Q: What is the target, and where does the binder sit on it?

A: It is an Acinetobacter protein containing a BapA-like prefix-like domain, named after a biofilm-associated protein. The binder, a nanobody, covers a leucine-rich patch of strands and the neighbouring loops, which carry several charged residues. Every effect described here reflects how a computer model rates a predicted structure, and nothing is measured.

Q: The target sequence is: MANVKIVSKKTHEILLEGQKDSLTLLEPSVVLLQVDIKDVNRIEKDGRNVKVTLKSGEVIIISDFFDSNGSGDSSKNTLAFENGLCI

The starting nanobody, numbered sequentially rather than by an antibody scheme, is: QVQLVESGGGLVQTGGSLRLSCAASGRTDSIILLGWFRQAPGKEREFVSSILWNGDQEFYANSVKGRFTISRDNAKNTVYLQMNSLKAEDTAVYYCAALVTRRGPLRQPESYDYWGQGTQVTVSS

Modelled complex:
């Protein structure tokens, strides 16, 4: 079960907190995903989105994470996991 | 262009409840967020709540979290603000606002492109 927190990089305010499997980022943010990285099966770029697939089979989609649809990984956003790992 | 019409304001005692409505018309398919700001006399307009127009994301100011609930009726292009446990400090003109372009932080009034005329909410003891 994944709880998430979205924090604005500009204002440092908590924008959203709760259990979600789909999120859309509206401003440069830190996404805090309460998931240990060892429970993650895959992390994939899909267009501008991040797709996190857990070993449980649960999928979490973070939309508008990357700056572009292309092959580049440029982003104004940060994804952080429970153990402090960031990507 | 988007037109926004608020309704549901009024006078209510402390601890009471009101439900505000914001009906959107025009190019509503362009809306990213629809939500509420409020302005008390002599104060700046402040963020209350907004909802992702085509999604399941709701945003709340800390001062209203747990007391106010935002919701959407897709069929009516209408957003509701259920206001419970009202306090004197909730007294303000409440404005509906639509974000169509991503120009800045979602809690700043300058990020919103279209505004309603406002509805007065007065909370008395």
């Amino acid at each position: 079960m994944a709880n998430v927190k979205i924090v604005s990089k500009k204002t440092h305010e908590i924008l959203l907190e709760g259990q979600k499997d789909s999120l859309t980022l509206l401003e440069p943010s830190v996404v805090l995903l309460q998931v240990d990285i060892k429970d993650v099966n895959r992390i994939e770029k899909d267009g501008r989105n991040v797709k996190v697939t857990l070993k449980s089979g649960e999928v979490i989609i973070i939309s508008d994470f990357f700056d572009s649809n292309g092959s580049g990984d440029s982003s104004k956003n940060t994804l952080a996991f429970e153990n402090g790992l960031c990507i | 262009q988007v037109q926004l019409v608020e309704s549901g304001g009024g006078l209510v005692q402390t601890g009471g409840s009101l439900r505000l409505s914001c009906a959107a018309s025009g190019r509503t398919d362009s809306i990213i967020l629809l939500g509420w700001f409020r302005q008390a006399p002599g104060k700046e307009r402040e963020f209350v709540s907004s909802i992702l127009w085509n999604g399941d994301q709701e945003f709340y100011a800390n001062s209203v979290k747990g007391r106010f609930t935002i919701s959407r009726d897709n069929a009516k292009n209408t957003v509701y603000l259920q206001m419970n446990s009202l306090k004197a400090e909730d007294t303000a003109v409440y404005y509906c606002a639509a974000l169509v372009t991503r120009r800045g932080p979602l809690r700043q009034p300058e990020s919103y492109d279209y505004w309603g005329q406002g509805t007065q909410v007065t909370v008395s003891s």

What happens with L106K, in the binder's CDR3?

A: The modelled interface deteriorates. Binder L106 packs against target L15 and L26, with a backbone hydrogen bond to E27. Lysine keeps L26, hydrogen-bonds to the target backbone and forms a salt bridge with D64, but the pose shifts and binder L33 and L52 leave L26. The new polar contacts apparently cannot repay that packing. The starting design remains the reference, the best so far, on which each variant is built and judged.

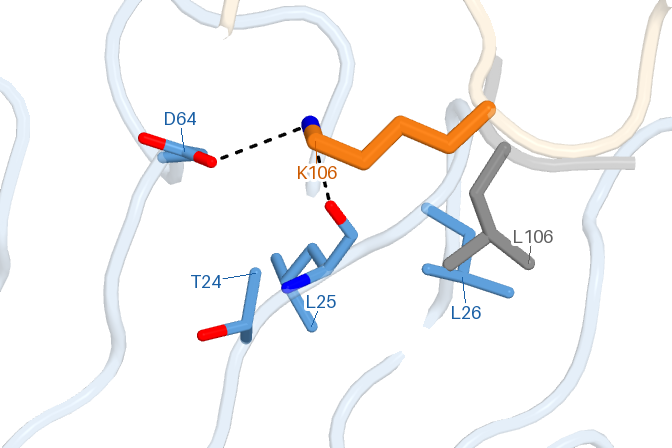
L106K with the old binder laid onto the new pose, showing the old side chain in gray, the new in orange, and target T24, L25, L26 and D64 in blue. Each close-up shows one of several predicted models, with close polar atoms joined by dashes; the description keeps to bonds found in a majority of the models.

Q: What about P105E, next door?

A: The modelled interface is essentially unchanged, so proline stays. It rests against target K10 and T11. Glutamate makes a salt bridge with K10 but also lies against the negatively charged E27, so attraction and repulsion may cancel.

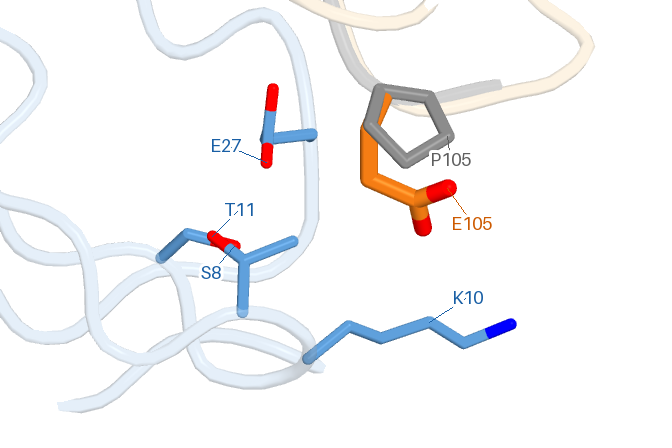
P105E with target K10, T11 and E27.

Q: And R107K, in the same loop?

A: This leaves the modelled interface about level, and is not adopted. Lysine preserves arginine's packing on target L15 and its hydrogen bond to the I14 backbone, but loses the salt bridge with E13. That charge pair seems to contribute little.

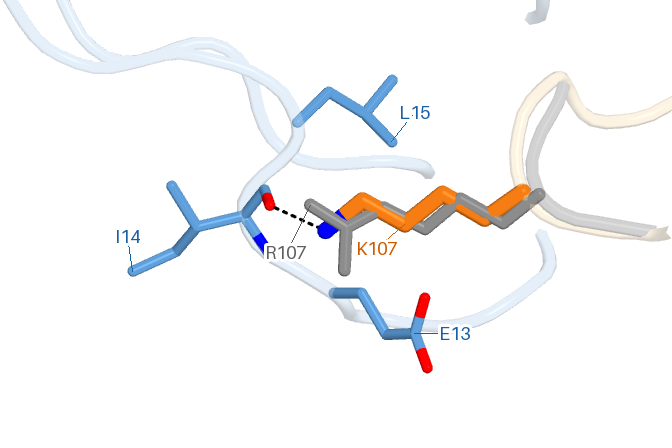
R107K beside target E13, I14 and L15.

Q: What does I32L do in CDR1?

A: The modelled interface holds steady, and the reference stands. Binder I32 only grazes target L26, and leucine makes no consistent contact, suggesting a peripheral position. Binder L106 also loses its packing on L26, without evident cost.

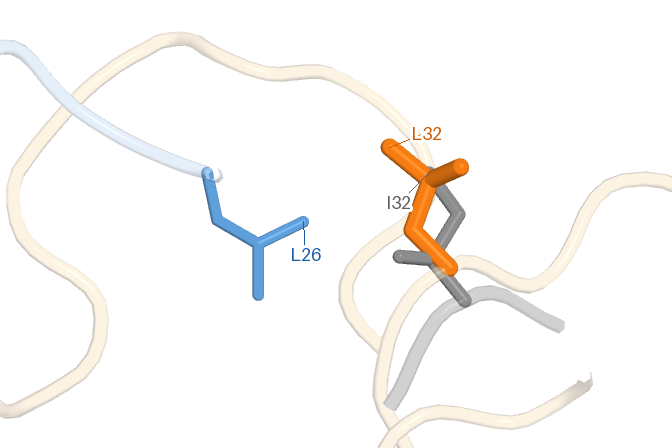
I32L near target L26.

Q: How does the neighbouring L33M fare?

A: With methionine, the modelled interface deteriorates. Both side chains pack against target L26, and binder R107 even gains a hydrogen bond to the target's L15 backbone. The contacts do not explain the decline, though flexible methionine may fit less snugly than branched leucine.

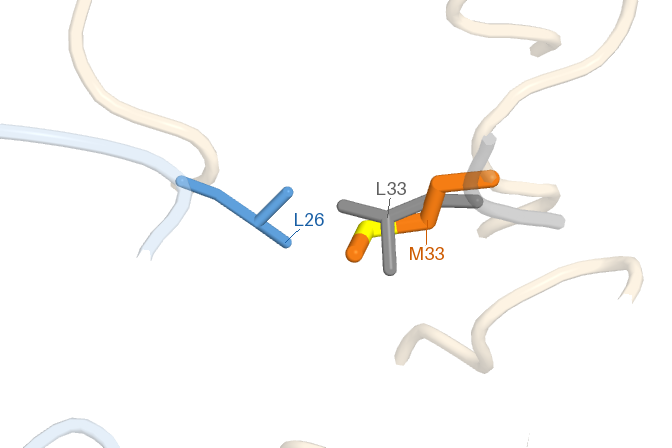
L33M against target L26.

Q: What comes of R107L?

A: The modelled interface improves, and this variant becomes the reference. Leucine gives up the salt bridge with target E13 and the hydrogen bond to I14, instead packing against E13 and L15. Since arginine and lysine perform alike, a compact nonpolar group probably suits the surface around L15 better than a long, charged one.

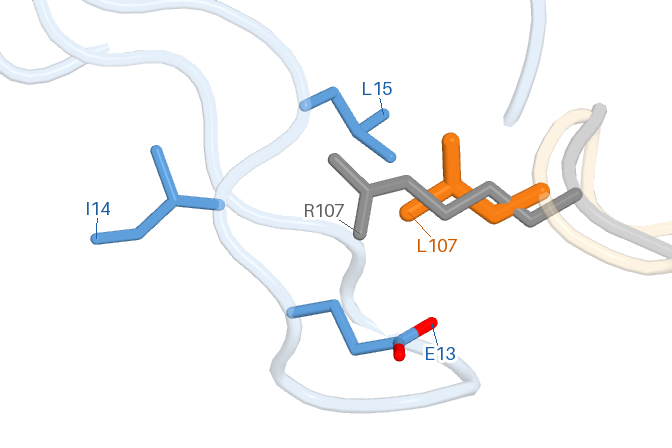
R107L with target E13, I14 and L15.

Q: With that carried forward, what does Q57E do in CDR2?

A: The modelled interface deteriorates sharply, and no reliable binding arrangement emerges. Binder Q57 lies against target L16, L23 and T24 and hydrogen-bonds to the T24 backbone. Glutamate has nearly the same shape, but its side chain cannot normally donate a hydrogen bond, and placing its charge among leucines is likely costly.

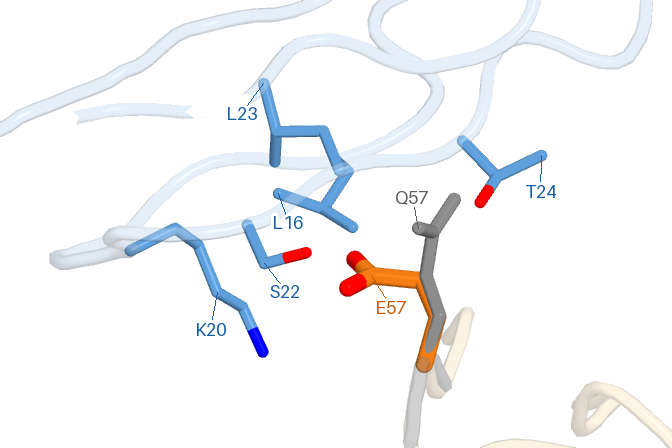
Q57E laid onto the earlier design's pose, with target L16, L23 and T24.

Q: And F59L, also in CDR2?

A: Here the modelled interface deteriorates severely. Binder F59 spans target L15, L16 and L26, whereas the leucine variant cannot be placed with confidence. Being hydrophobic is apparently insufficient, and the ring's broad face may be needed to cover all three.

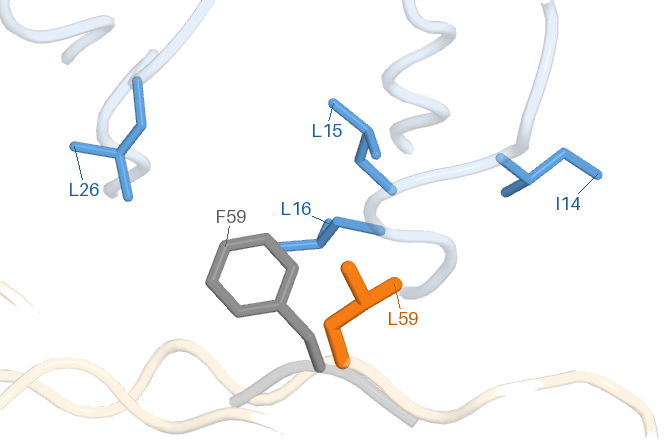
F59L among target L15, L16 and L26.

Q: What about F59K?

A: Again the modelled interface deteriorates greatly, leaving the binder's position uncertain. Lysine removes the ring and would bring a charge to the same target leucines, which offer nothing to compensate for its lost contact with water.

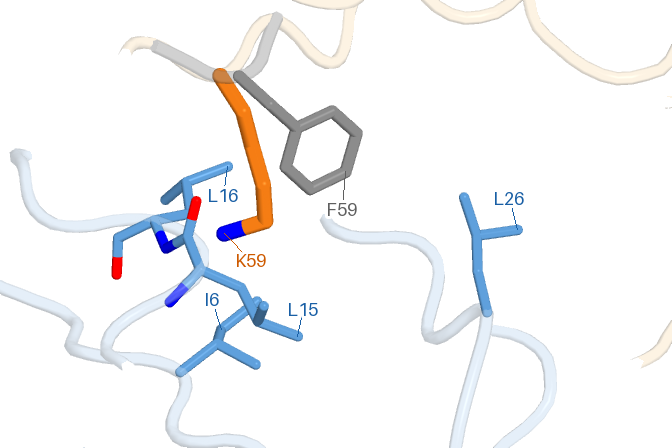
F59K overlaid on the earlier design's pose, with target L15, L16 and L26.

Q: And F59M?

A: The modelled interface deteriorates, though less drastically. Methionine retains only target L15 of the ring's partners, while binder L52 loses target L26 and binder L106 loses L15. Gains elsewhere, including a salt bridge from binder E58 to target K20, fall short. All three replacements point to a need for phenylalanine's breadth.

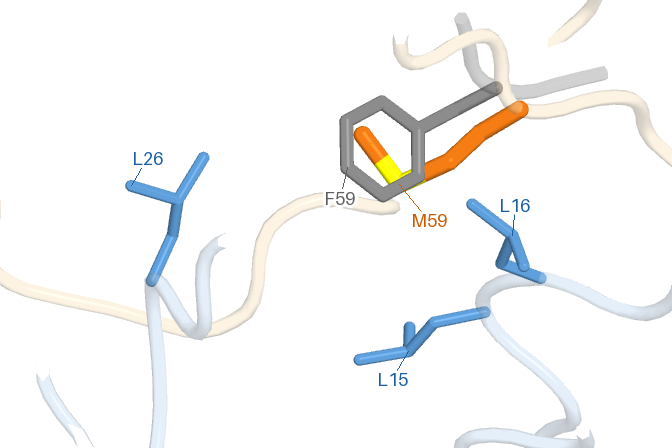
F59M beside target L15, L16 and L26.

Q: What follows from L52V in CDR2?

A: The modelled interface deteriorates with this substitution. Binder L52 packs against target L26, but valine, one carbon shorter, scarcely reaches it. The position appears to need leucine's length.

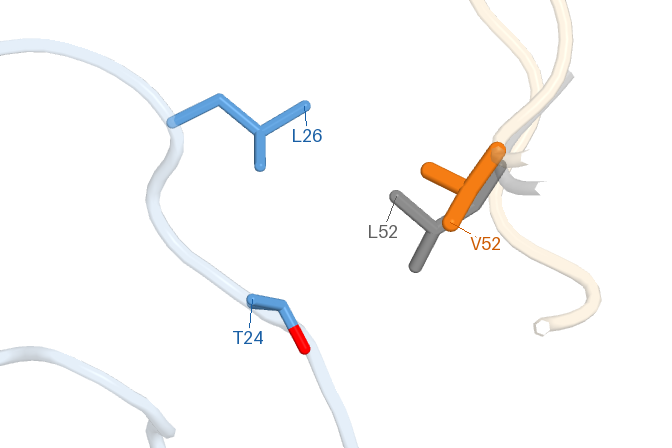
L52V with target T24 and L26.

Q: How does L33M behave now that the reference carries R107L?

A: This time the modelled interface deteriorates steeply. In place of a complex with binder L33 against target L26, there is no dependable pose. Both backgrounds favor leucine, although the contacts do not reveal why the penalty is larger here.

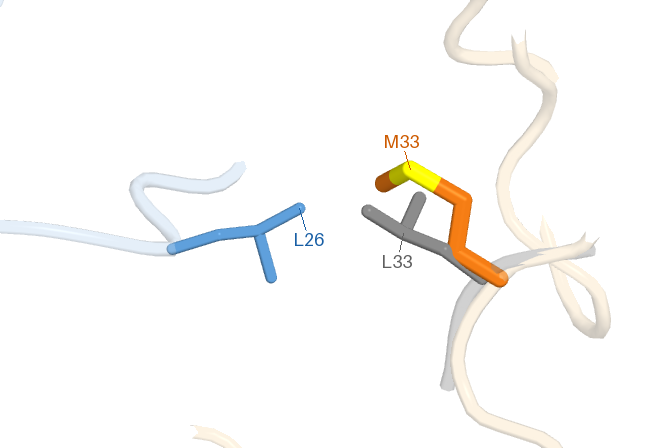
L33M in the R107L background, with target L26.

Q: Back in CDR3, what does L106W do?

A: The modelled interface deteriorates heavily, with no convincing placement of the binder. Leucine fits against target L15 and L26 while its backbone bonds to E27. Tryptophan's double ring is plausibly too bulky for that arrangement.

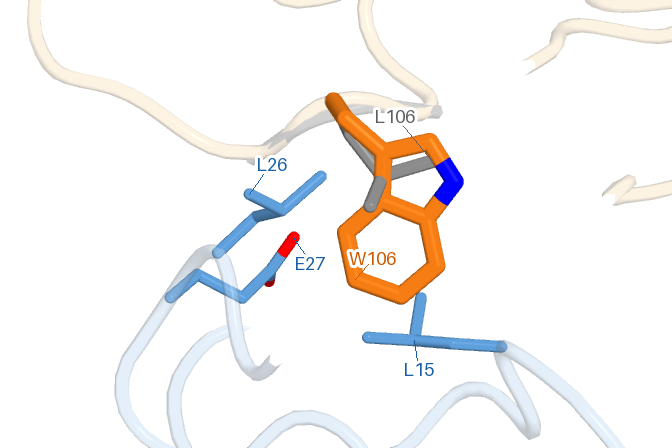
L106W superimposed on the earlier design's pose, with target L15, L26 and E27.

Q: And L106R?

A: Arginine also makes the modelled interface deteriorate sharply, and the pose is left unresolved. Together with the lysine result, this suggests that a long, positive side chain is a poor match beside target L26.

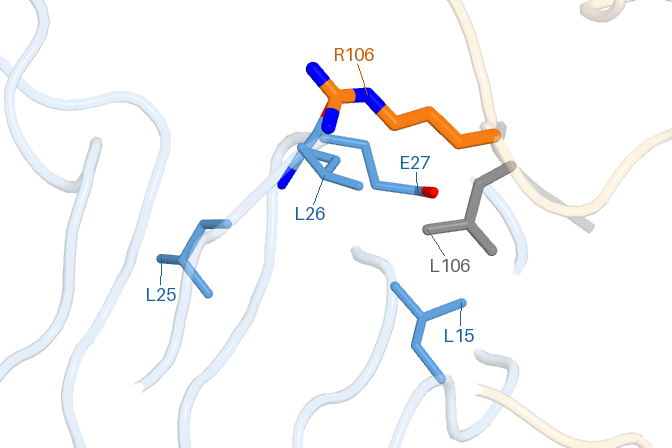
L106R laid onto the earlier design's pose, with target L15, L25, L26 and E27.

Q: What is the effect of R102Y, earlier in CDR3?

A: The modelled interface deteriorates by a wide margin, and no trustworthy complex is predicted. Binder R102 forms a salt bridge with target D64, despite sitting near the positive R48. Tyrosine cannot supply that pairing, so this charge may matter more than the one at binder position 107, though the change in shape could also contribute.

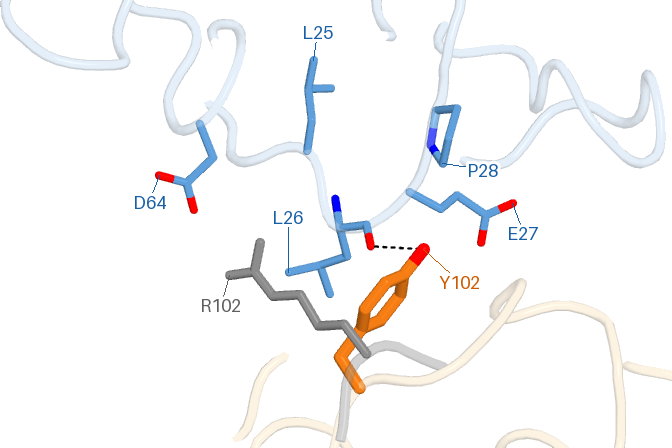
R102Y near target L25, L26, E27 and D64.

Q: What about E58G in CDR2?

A: The modelled interface deteriorates dramatically, and the binder has no well-defined pose. Its E58 only brushes target L16, so direct contacts do not account for this. Glycine may loosen the backbone that positions binder Q57 and F59 on either side.

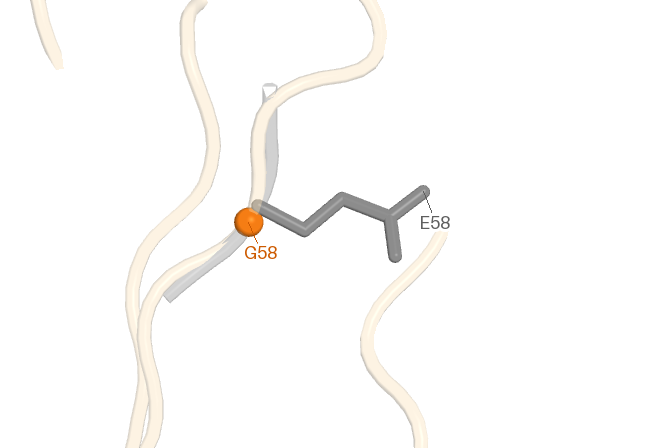
E58G, with no target residue close enough to be drawn.

Q: How does L106I turn out?

A: The modelled interface improves, making this the new reference. Isoleucine keeps the packing on target L26 and the backbone hydrogen bond to E27, while dropping L15. No added contact explains the gain. It preserves leucine's size and nonpolar character, and its branch near the backbone may steady the loop.

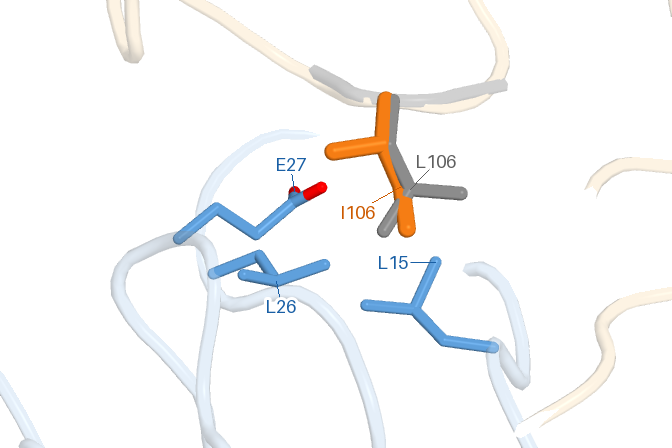
L106I with target L15, L26 and E27.

Q: What does Q108H do in the same loop?

A: With histidine, the modelled interface improves, and the substitution joins R107L and L106I in the reference. Binder Q108 makes only glancing contact with target T11 and E13, whereas histidine hydrogen-bonds to E13. Its rigid ring may hold a donor in a better position for that acidic residue.

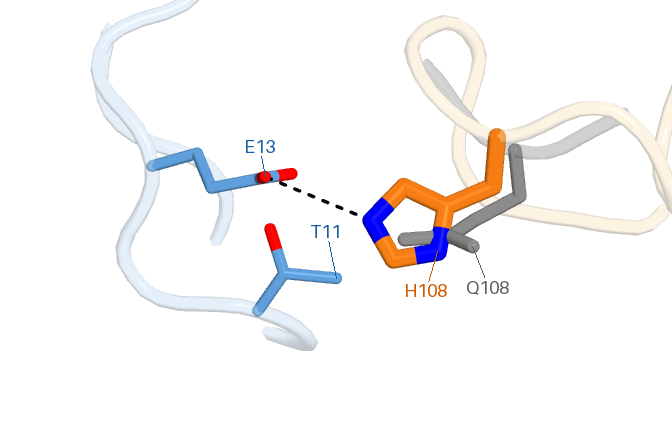
Q108H beside target T11 and E13.

Q: And P105D?

A: The modelled interface deteriorates severely, with no credible pose, so proline is kept. In this reference it packs against target T11. Shorter than the glutamate tolerated earlier, aspartate might encounter the charge of target E27 without reaching K10. The two variants have different backgrounds, however, so length is only one possible explanation.

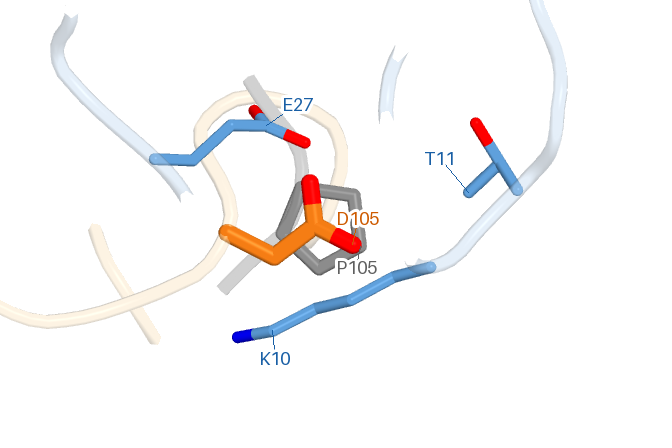
P105D with target K10, T11 and E27.

Q: Which design is best overall?

A: The nanobody carrying L106I, R107L and Q108H. Its modelled interface improves greatly over the start, although the prediction is only moderately confident and real binding is unknown.

Its sequence is: QVQLVESGGGLVQTGGSLRLSCAASGRTDSIILLGWFRQAPGKEREFVSSILWNGDQEFYANSVKGRFTISRDNAKNTVYLQMNSLKAEDTAVYYCAALVTRRGPILHPESYDYWGQGTQVTVSS

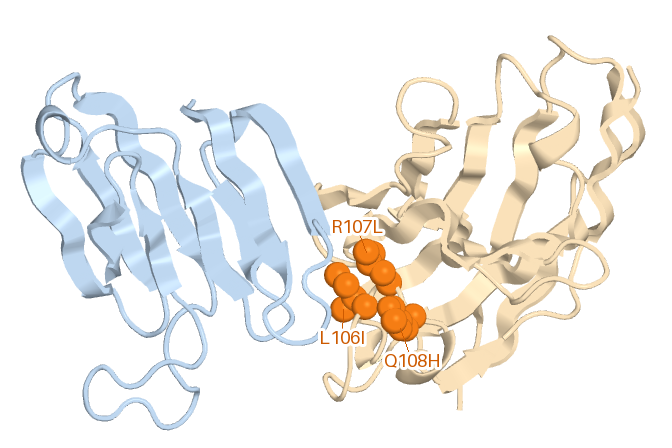
The whole final complex, with the target in pale blue, the binder in pale orange and the side chains that differ from the start as orange spheres.

Q: What does this target want from a binder?

A: The predictions favor closely fitted nonpolar coverage of target L15, L16 and L26. On the binder, that means an aromatic ring at 59, leucines at 33 and 52, isoleucine at 106 and leucine at 107. Around this core they favor specific polar partners: neutral Q57 for the target's T24 backbone, R102 for its D64 and H108 for its E13. Binder P105, against target T11, is worth retaining, as is E58 despite its minimal contact.

They disfavor charge at binder positions 57, 59 and 106, smaller side chains at 52 and 59, and tryptophan at 106. Methionine at 33, glycine at 58, tyrosine at 102 and aspartate at 105 are also best avoided. An extra salt bridge is no guarantee of stronger predicted binding, especially when it comes at the expense of packing on the target's leucines.